Side-chain choices for a minibinder against intraflagellar transport protein 25 homolog

A binder for this site on intraflagellar transport protein 25 homolog has to fit a chemically mixed surface. Aromatic and aliphatic side chains lie among threonines and charged groups, mostly on loops, so covering one kind of group means coming close to another. The starting design is a 67-residue helical minibinder that meets this surface mainly through its first helix.

Target sequence: MRKVDLCLSSEGAEVILATSSDEKHPPENMIDGNLETFWTTTGMFPQEFIVCFHKHVRIERLVIQSYFVRTLRIEKSTSTEPVDFEQWIERDLVHTEGQLQNEEIMAQDDGHATYLRFIITSAFDHFASVYSISAEGIAVSHHS

Starting design: MSEEHFKIVRLEIDLDLSGRALEAGGDEHHFRGLIEIVEGDPELREKVENDPEYLAIYEEIKEVMAQ

Backbone model:
Amino acid sequence: MRKVDLCLSSEGAEVILATSSDEKHPPENMIDGNLETFWTTTGMFPQEFIVCFHKHVRIERLVIQSYFVRTLRIEKSTSTEPVDFEQWIERDLVHTEGQLQNEEIMAQDDGHATYLRFIITSAFDHFASVYSISAEGIAVSHHS
Amino acid sequence: MSEEHFKIVRLEIDLDLSGRALEAGGDEHHFRGLIEIVEGDPELREKVENDPEYLAIYEEIKEVMAQ
């Protein structure tokens, strides 16, 4: 089976929930494969979004490209609905002014998921932006 | 991606949020900081002046702060 970026909208991924909505910087910008576009928070932390793969996947590696994110928690679910999320990964990101954050995370387990929930618990400024969420892995089965 | 990109993005987000805040009564401390940032950086000043929507918001902020 060929490894792909499971978080691309062209691969069927969708952001099904986001707690912030800005017409100029919508959540779809995180999964369009374009680093010139981004989603931004518009309210108090914590802020979160949920990516649905619309299939069972096994994730080997995550790459998150962002700005001003301080603490990021990632939960996953293998349910057919966006429920029963379990803690998976937590990171304190580094901020350097003028430099895009690039956090690469290797899965410590089999990375089995149908949903990922991303929670930005705190930021280095009054907002945080996410330019890209990438998930390298394989699709195991398809059901939507 | 350059340092200029992130400065421009921060300005755009600050202006978008300030446009909403002006209708809700605004935050004087935030508005004063935004004016200082724009007036202190020719590249940011040009960005605001070349975007009619951002210019309208910025001019309204300056009017509110002059009262």

All structures and binding outcomes described here come from computation, and none has been measured. Each mutant is made from and compared with the working design, meaning the best design up to that point, initially the starting sequence.

V to I at position 9, in the first helix, performs about the same as the working design in silico. Either side chain rests against the target's F38. Nearby contacts shift, with binder I13 also reaching F38 and binder D14 losing its hydrogen bond to target H126, but there is no net gain and valine stays.

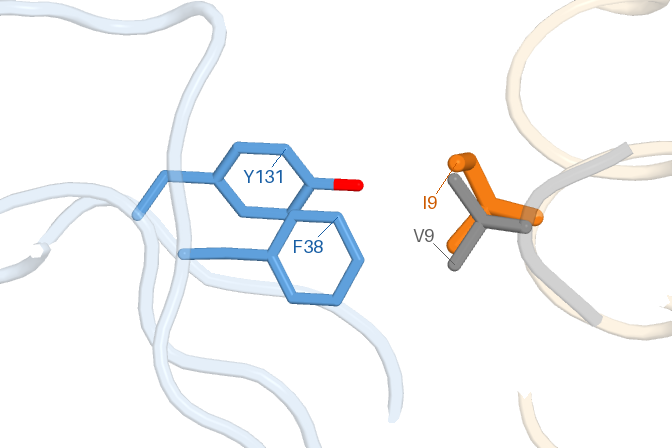
V to I at binder position 9 with target F38 and Y131; in all close-ups the old side chain is gray, the new one orange and target residues blue. Here and below, any dashes link polar atoms that lie close in one sampled model; the text counts only contacts that most of the models share.

Y to F at position 54, in the fourth helix, underperforms in silico. The tyrosine forms a hydrogen bond with the target's K24, and phenylalanine lacks its hydroxyl. Losing that bond may be the cost, but the mutant cannot be placed reliably on the target, so its contacts are unknown. Tyrosine is kept.

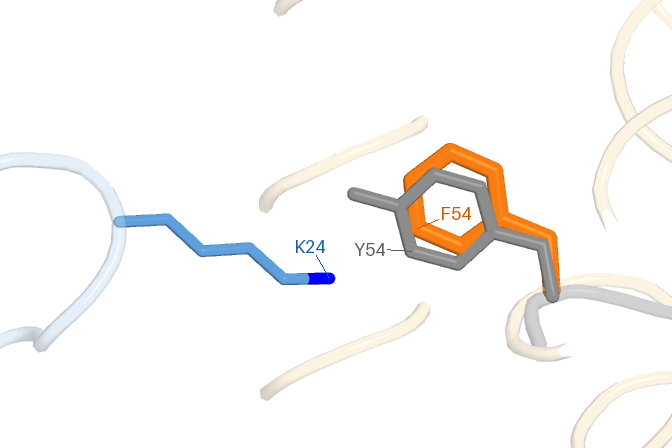
Y to F at position 54, laid onto the earlier design's pose, with target K24.

With M to L at position 1, the mutant outperforms the working design in silico and replaces it. This residue precedes the first helix and lies against the target's L100 and Y131 in both forms, while leucine trades target L35 for E36. Further along, binder R10 gains target F68 and binder L17 gains target T42, although salt bridges to target K24 are lost. The benefit may come from this overall reseating as much as from the local fit.

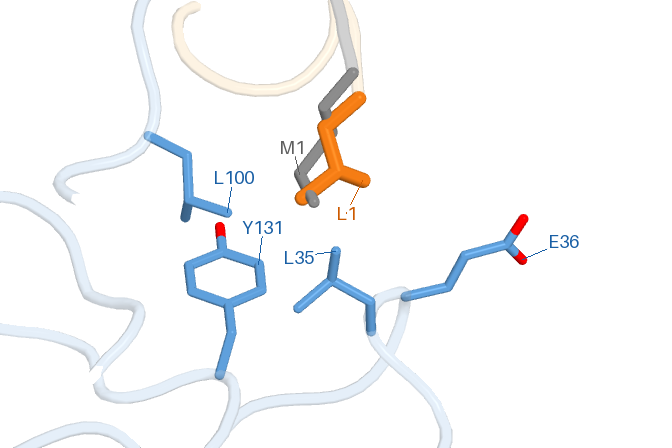
M to L at position 1, with target L35, E36, L100 and Y131.

L to P at position 1 underperforms in silico and is set aside. Proline touches the target's L35 and Y131 but misses L100, and binder L17 leaves target T42 and F127. The salt bridges to target K24 return, as does the hydrogen bond to H126, which suggests that these polar links do not make up for the lost nonpolar contact.

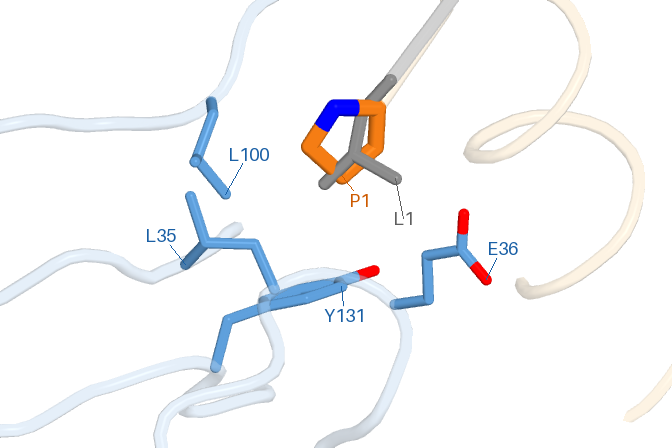
L to P at position 1, with target L35, E36, L100 and Y131.

L to E at position 1 underperforms by a wide margin in silico, so leucine remains. The mutant's bound arrangement is too uncertain to interpret. A plausible cause is that a carboxylate is poorly suited to leucine's place beside the target's nonpolar L100 and acidic E36.

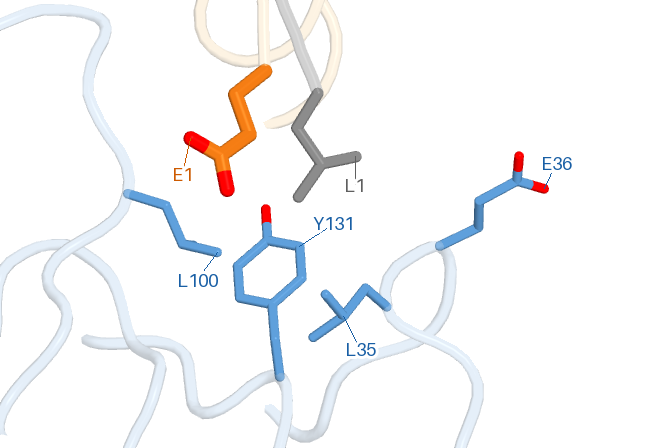
L to E at position 1, with target L35, E36, L100 and Y131.

H to L at position 30, in the second helix, strongly outperforms in silico and is carried forward. Both residues lean on the target's H126, and no other contact changes, so the contacts alone do not explain the size of the gain. Leucine may offer the ring a better nonpolar surface, or it may steady the binder's helix.

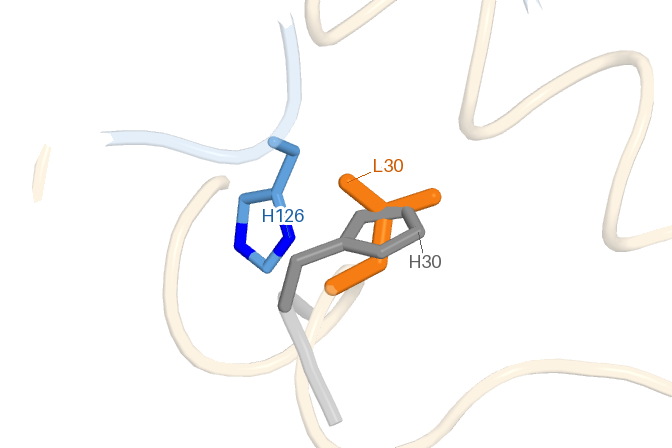
H to L at position 30, with target H126.

The mutant with L to V at position 1 underperforms in silico and is dropped. Where leucine sits against the target's E36, L100 and Y131, valine only grazes L35, E36 and L100 and loses Y131. It is nonpolar too, but probably too short to fill the space.

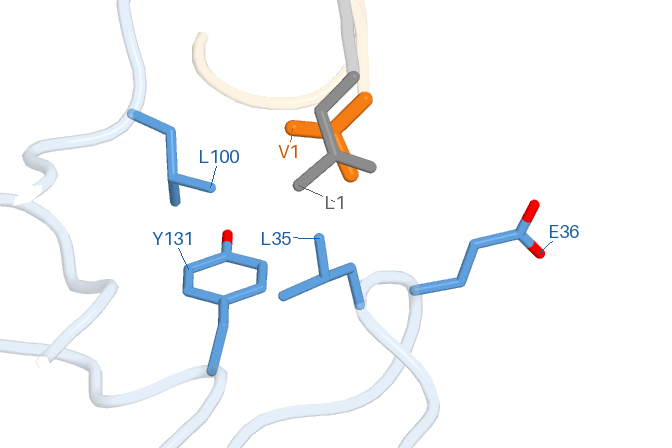
L to V at position 1, with target L35, E36, L100 and Y131.

F to L at position 6, in the first helix, underperforms heavily in silico. Phenylalanine spans the target's Y67, G98, Q99, L100 and Y131. Leucine keeps all but Y131, and a new salt bridge from binder R10 to target E97 does not compensate. The broad ring seems necessary to reach both tyrosines, and it stays.

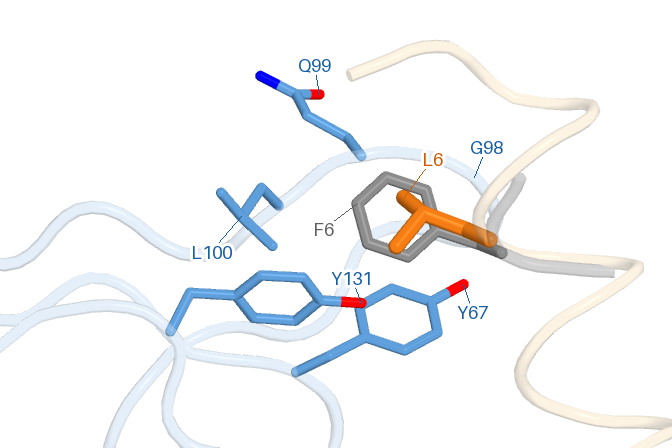
F to L at position 6, with target Y67, G98, Q99, L100 and Y131.

For H to Y at position 5, the result in silico is a large underperformance, and histidine is retained. Both residues lie against the target's Y131 and hydrogen-bond to it. Binder L1 loses target E36 while binder I13 gains target F38, changes that hardly account for the result. The larger ring may fit less comfortably at this end of the helix.

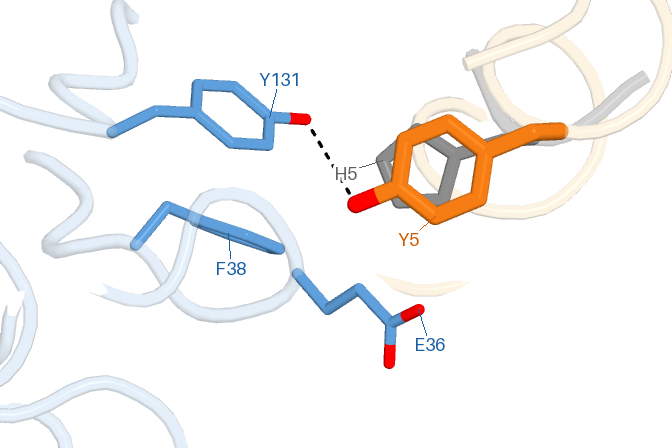
H to Y at position 5, with target E36, F38 and Y131.

L to E at position 30 greatly underperforms the working design in silico. Glutamate gives up leucine's contact with the target's H126 and finds no lasting partner. Binder L1 and R10 also lose target E36 and F68, respectively. Together with the histidine comparison, this suggests a preference for a nonpolar side chain here, and leucine stays.

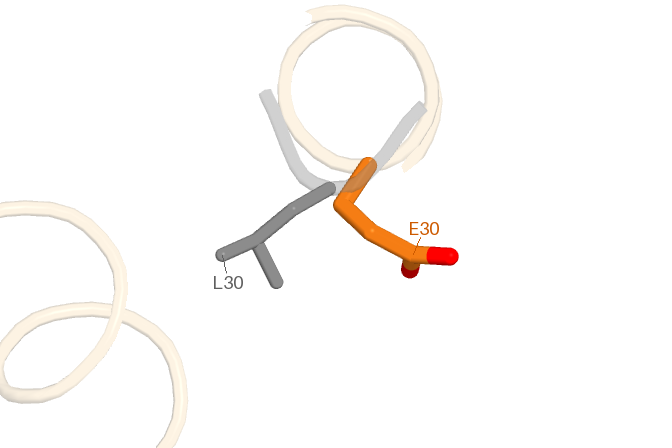
L to E at position 30, with the old binder laid onto the new pose.

I to Y at position 13, midway along the first helix, underperforms in silico and is not kept. Isoleucine nestles against the target's T40 and F127. Tyrosine retains F127, exchanges T40 for H126 and hydrogen-bonds to the backbone of target T41, but binder L17 loses target T42 and F127. The extra bulk appears to win a bond at the expense of its neighbor one turn away.

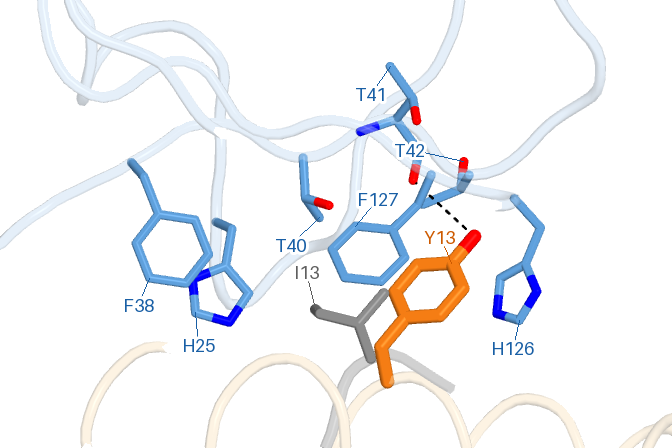
I to Y at position 13, with target H25, F38, T40, T41, T42, H126 and F127.

E to A at position 3 makes little difference in silico, and glutamate stays. Both touch the target's G98 from the start of the first helix, so that contact seems not to need the carboxylate.

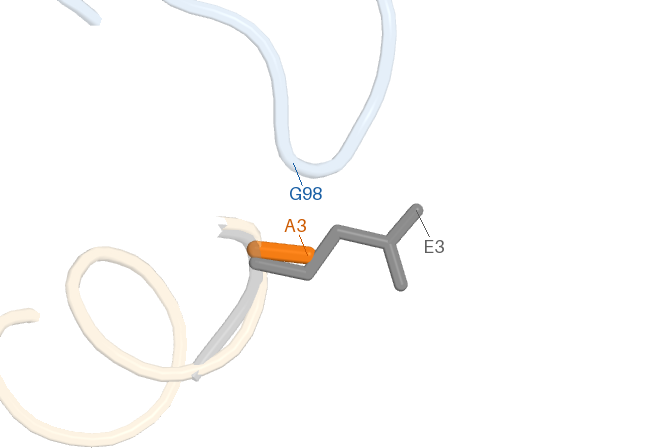
E to A at position 3, with target G98.

D to Y at position 14, also in the first helix, outperforms in silico and joins the working design. Aspartate holds a negative charge close to the target's acidic D125. Tyrosine instead hydrogen-bonds to D125 and lays its ring against target D125, H126 and F127. The mutation probably both relieves repulsion and covers more of this loop.

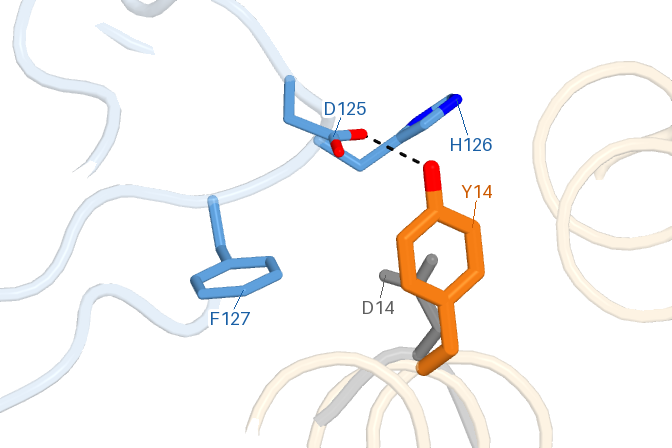
D to Y at position 14, with target D125, H126 and F127.

E to R at position 3 comes out about level in silico and is not adopted. Arginine keeps the contact with the target's G98 and forms no salt bridge with the adjacent E97, despite their opposite charges.

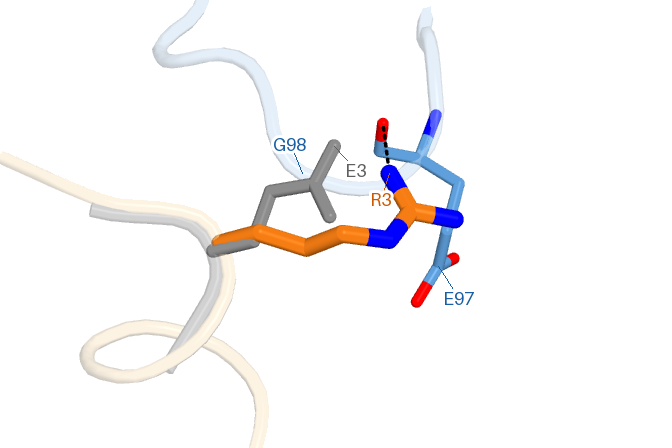
E to R at position 3, with target E97 and G98.

With L to Y at position 17, late in the first helix, the mutant underperforms in silico. Leucine covers the target's T42, H126 and F127. Tyrosine adds hydrogen bonds to the backbone of target T41 and T42 but loses H126, and binder R20 comes away from T42. As at position 13, new bonds apparently fail to repay a disturbed fit, and leucine is kept.

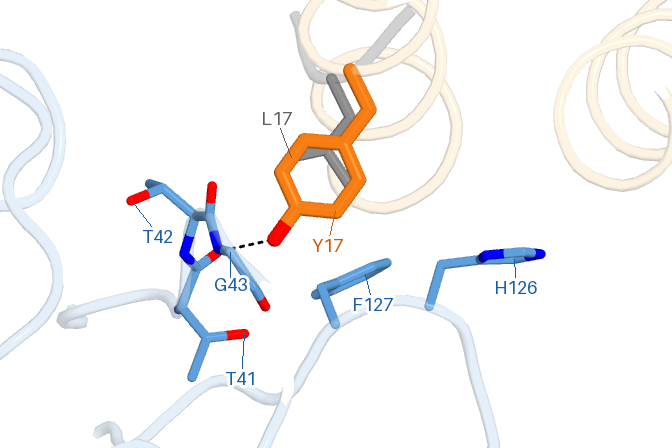
L to Y at position 17, with target T41, T42, G43, H126 and F127.

L to M at position 1 roughly matches the working design in silico, so leucine stays. Methionine again contacts the target's L100 and Y131, with L35 in place of E36, while binder H5 no longer rests against Y131. Leucine's earlier advantage therefore seems to depend on the rest of the binder, which now carries L30 and Y14.

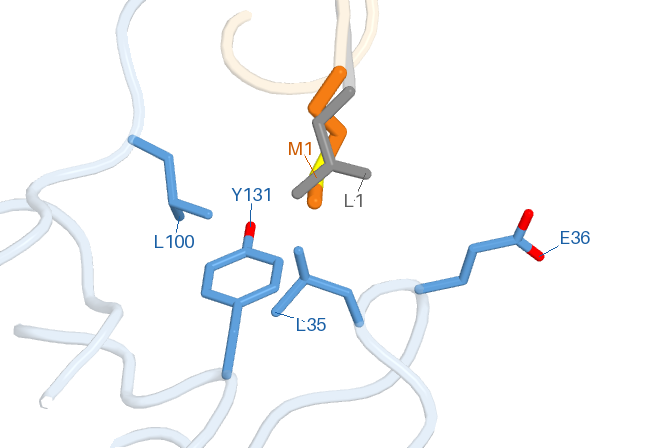
L to M at position 1, with target L35, E36, L100 and Y131.

Y to A at position 14 underperforms severely in silico. Alanine keeps no stable hold on the target's D125, H126 or F127, and binder L17 also loses F127. Since alanine is uncharged too, tyrosine's value probably goes beyond removing repulsion and includes its own contacts. Tyrosine remains.

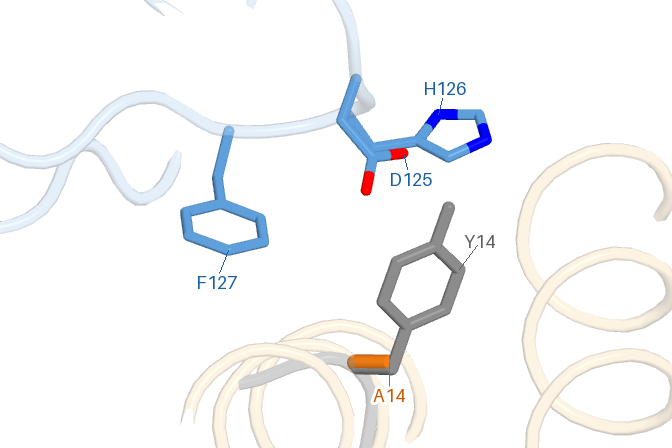
Y to A at position 14, with target D125, H126 and F127.

E to K at position 3 leaves performance in silico essentially unchanged, and glutamate is retained. Lysine touches the target's G98 just as glutamate does. Binder R20 gains a hydrogen bond to the backbone of target S21, with no evident benefit.

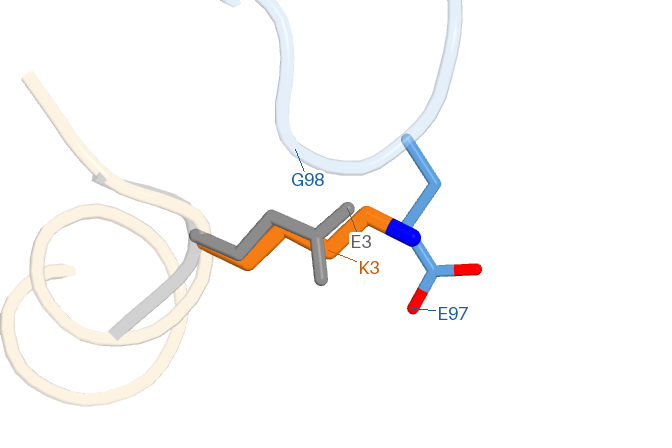
E to K at position 3, with target E97 and G98.

The best design of the series combines M to L at position 1, D to Y at position 14 and H to L at position 30. It far outperforms the starting design in silico, and its interface is predicted with confidence.

Final design: LSEEHFKIVRLEIYLDLSGRALEAGGDEHLFRGLIEIVEGDPELREKVENDPEYLAIYEEIKEVMAQ

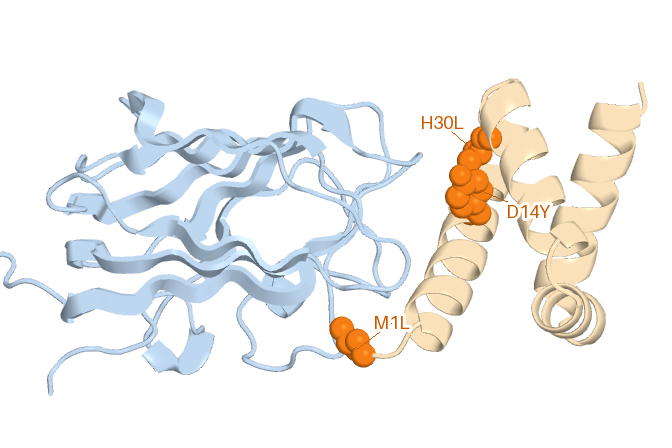
The whole final complex, with the target pale blue, the binder pale orange and the side chains that differ from the start as orange spheres.

The predictions favor a binder whose first helix covers two patches of the target. At the patch around target Y67, L100 and Y131, they favor phenylalanine at binder position 6, histidine over tyrosine at 5, and a long nonpolar side chain, leucine or methionine, at 1. At the target's D125, H126 and F127 and the nearby threonines, they favor tyrosine at binder position 14, which supplies both a ring and a hydrogen bond, supported by isoleucine at 13 and leucines at 17 and 30. Tyrosine is preferred to phenylalanine at 54, for uncertain reasons. Position 9 accepts valine or isoleucine, and position 3 tolerates either charge or none.

The choices to avoid, by these predictions, are acidic residues at binder positions 1, 14 and 30, histidine at 30, and smaller side chains at 1, 6 and 14. Tyrosine at 13 or 17 is also disfavored, even though it adds hydrogen bonding, so a new polar contact should be weighed against the nonpolar contacts it displaces.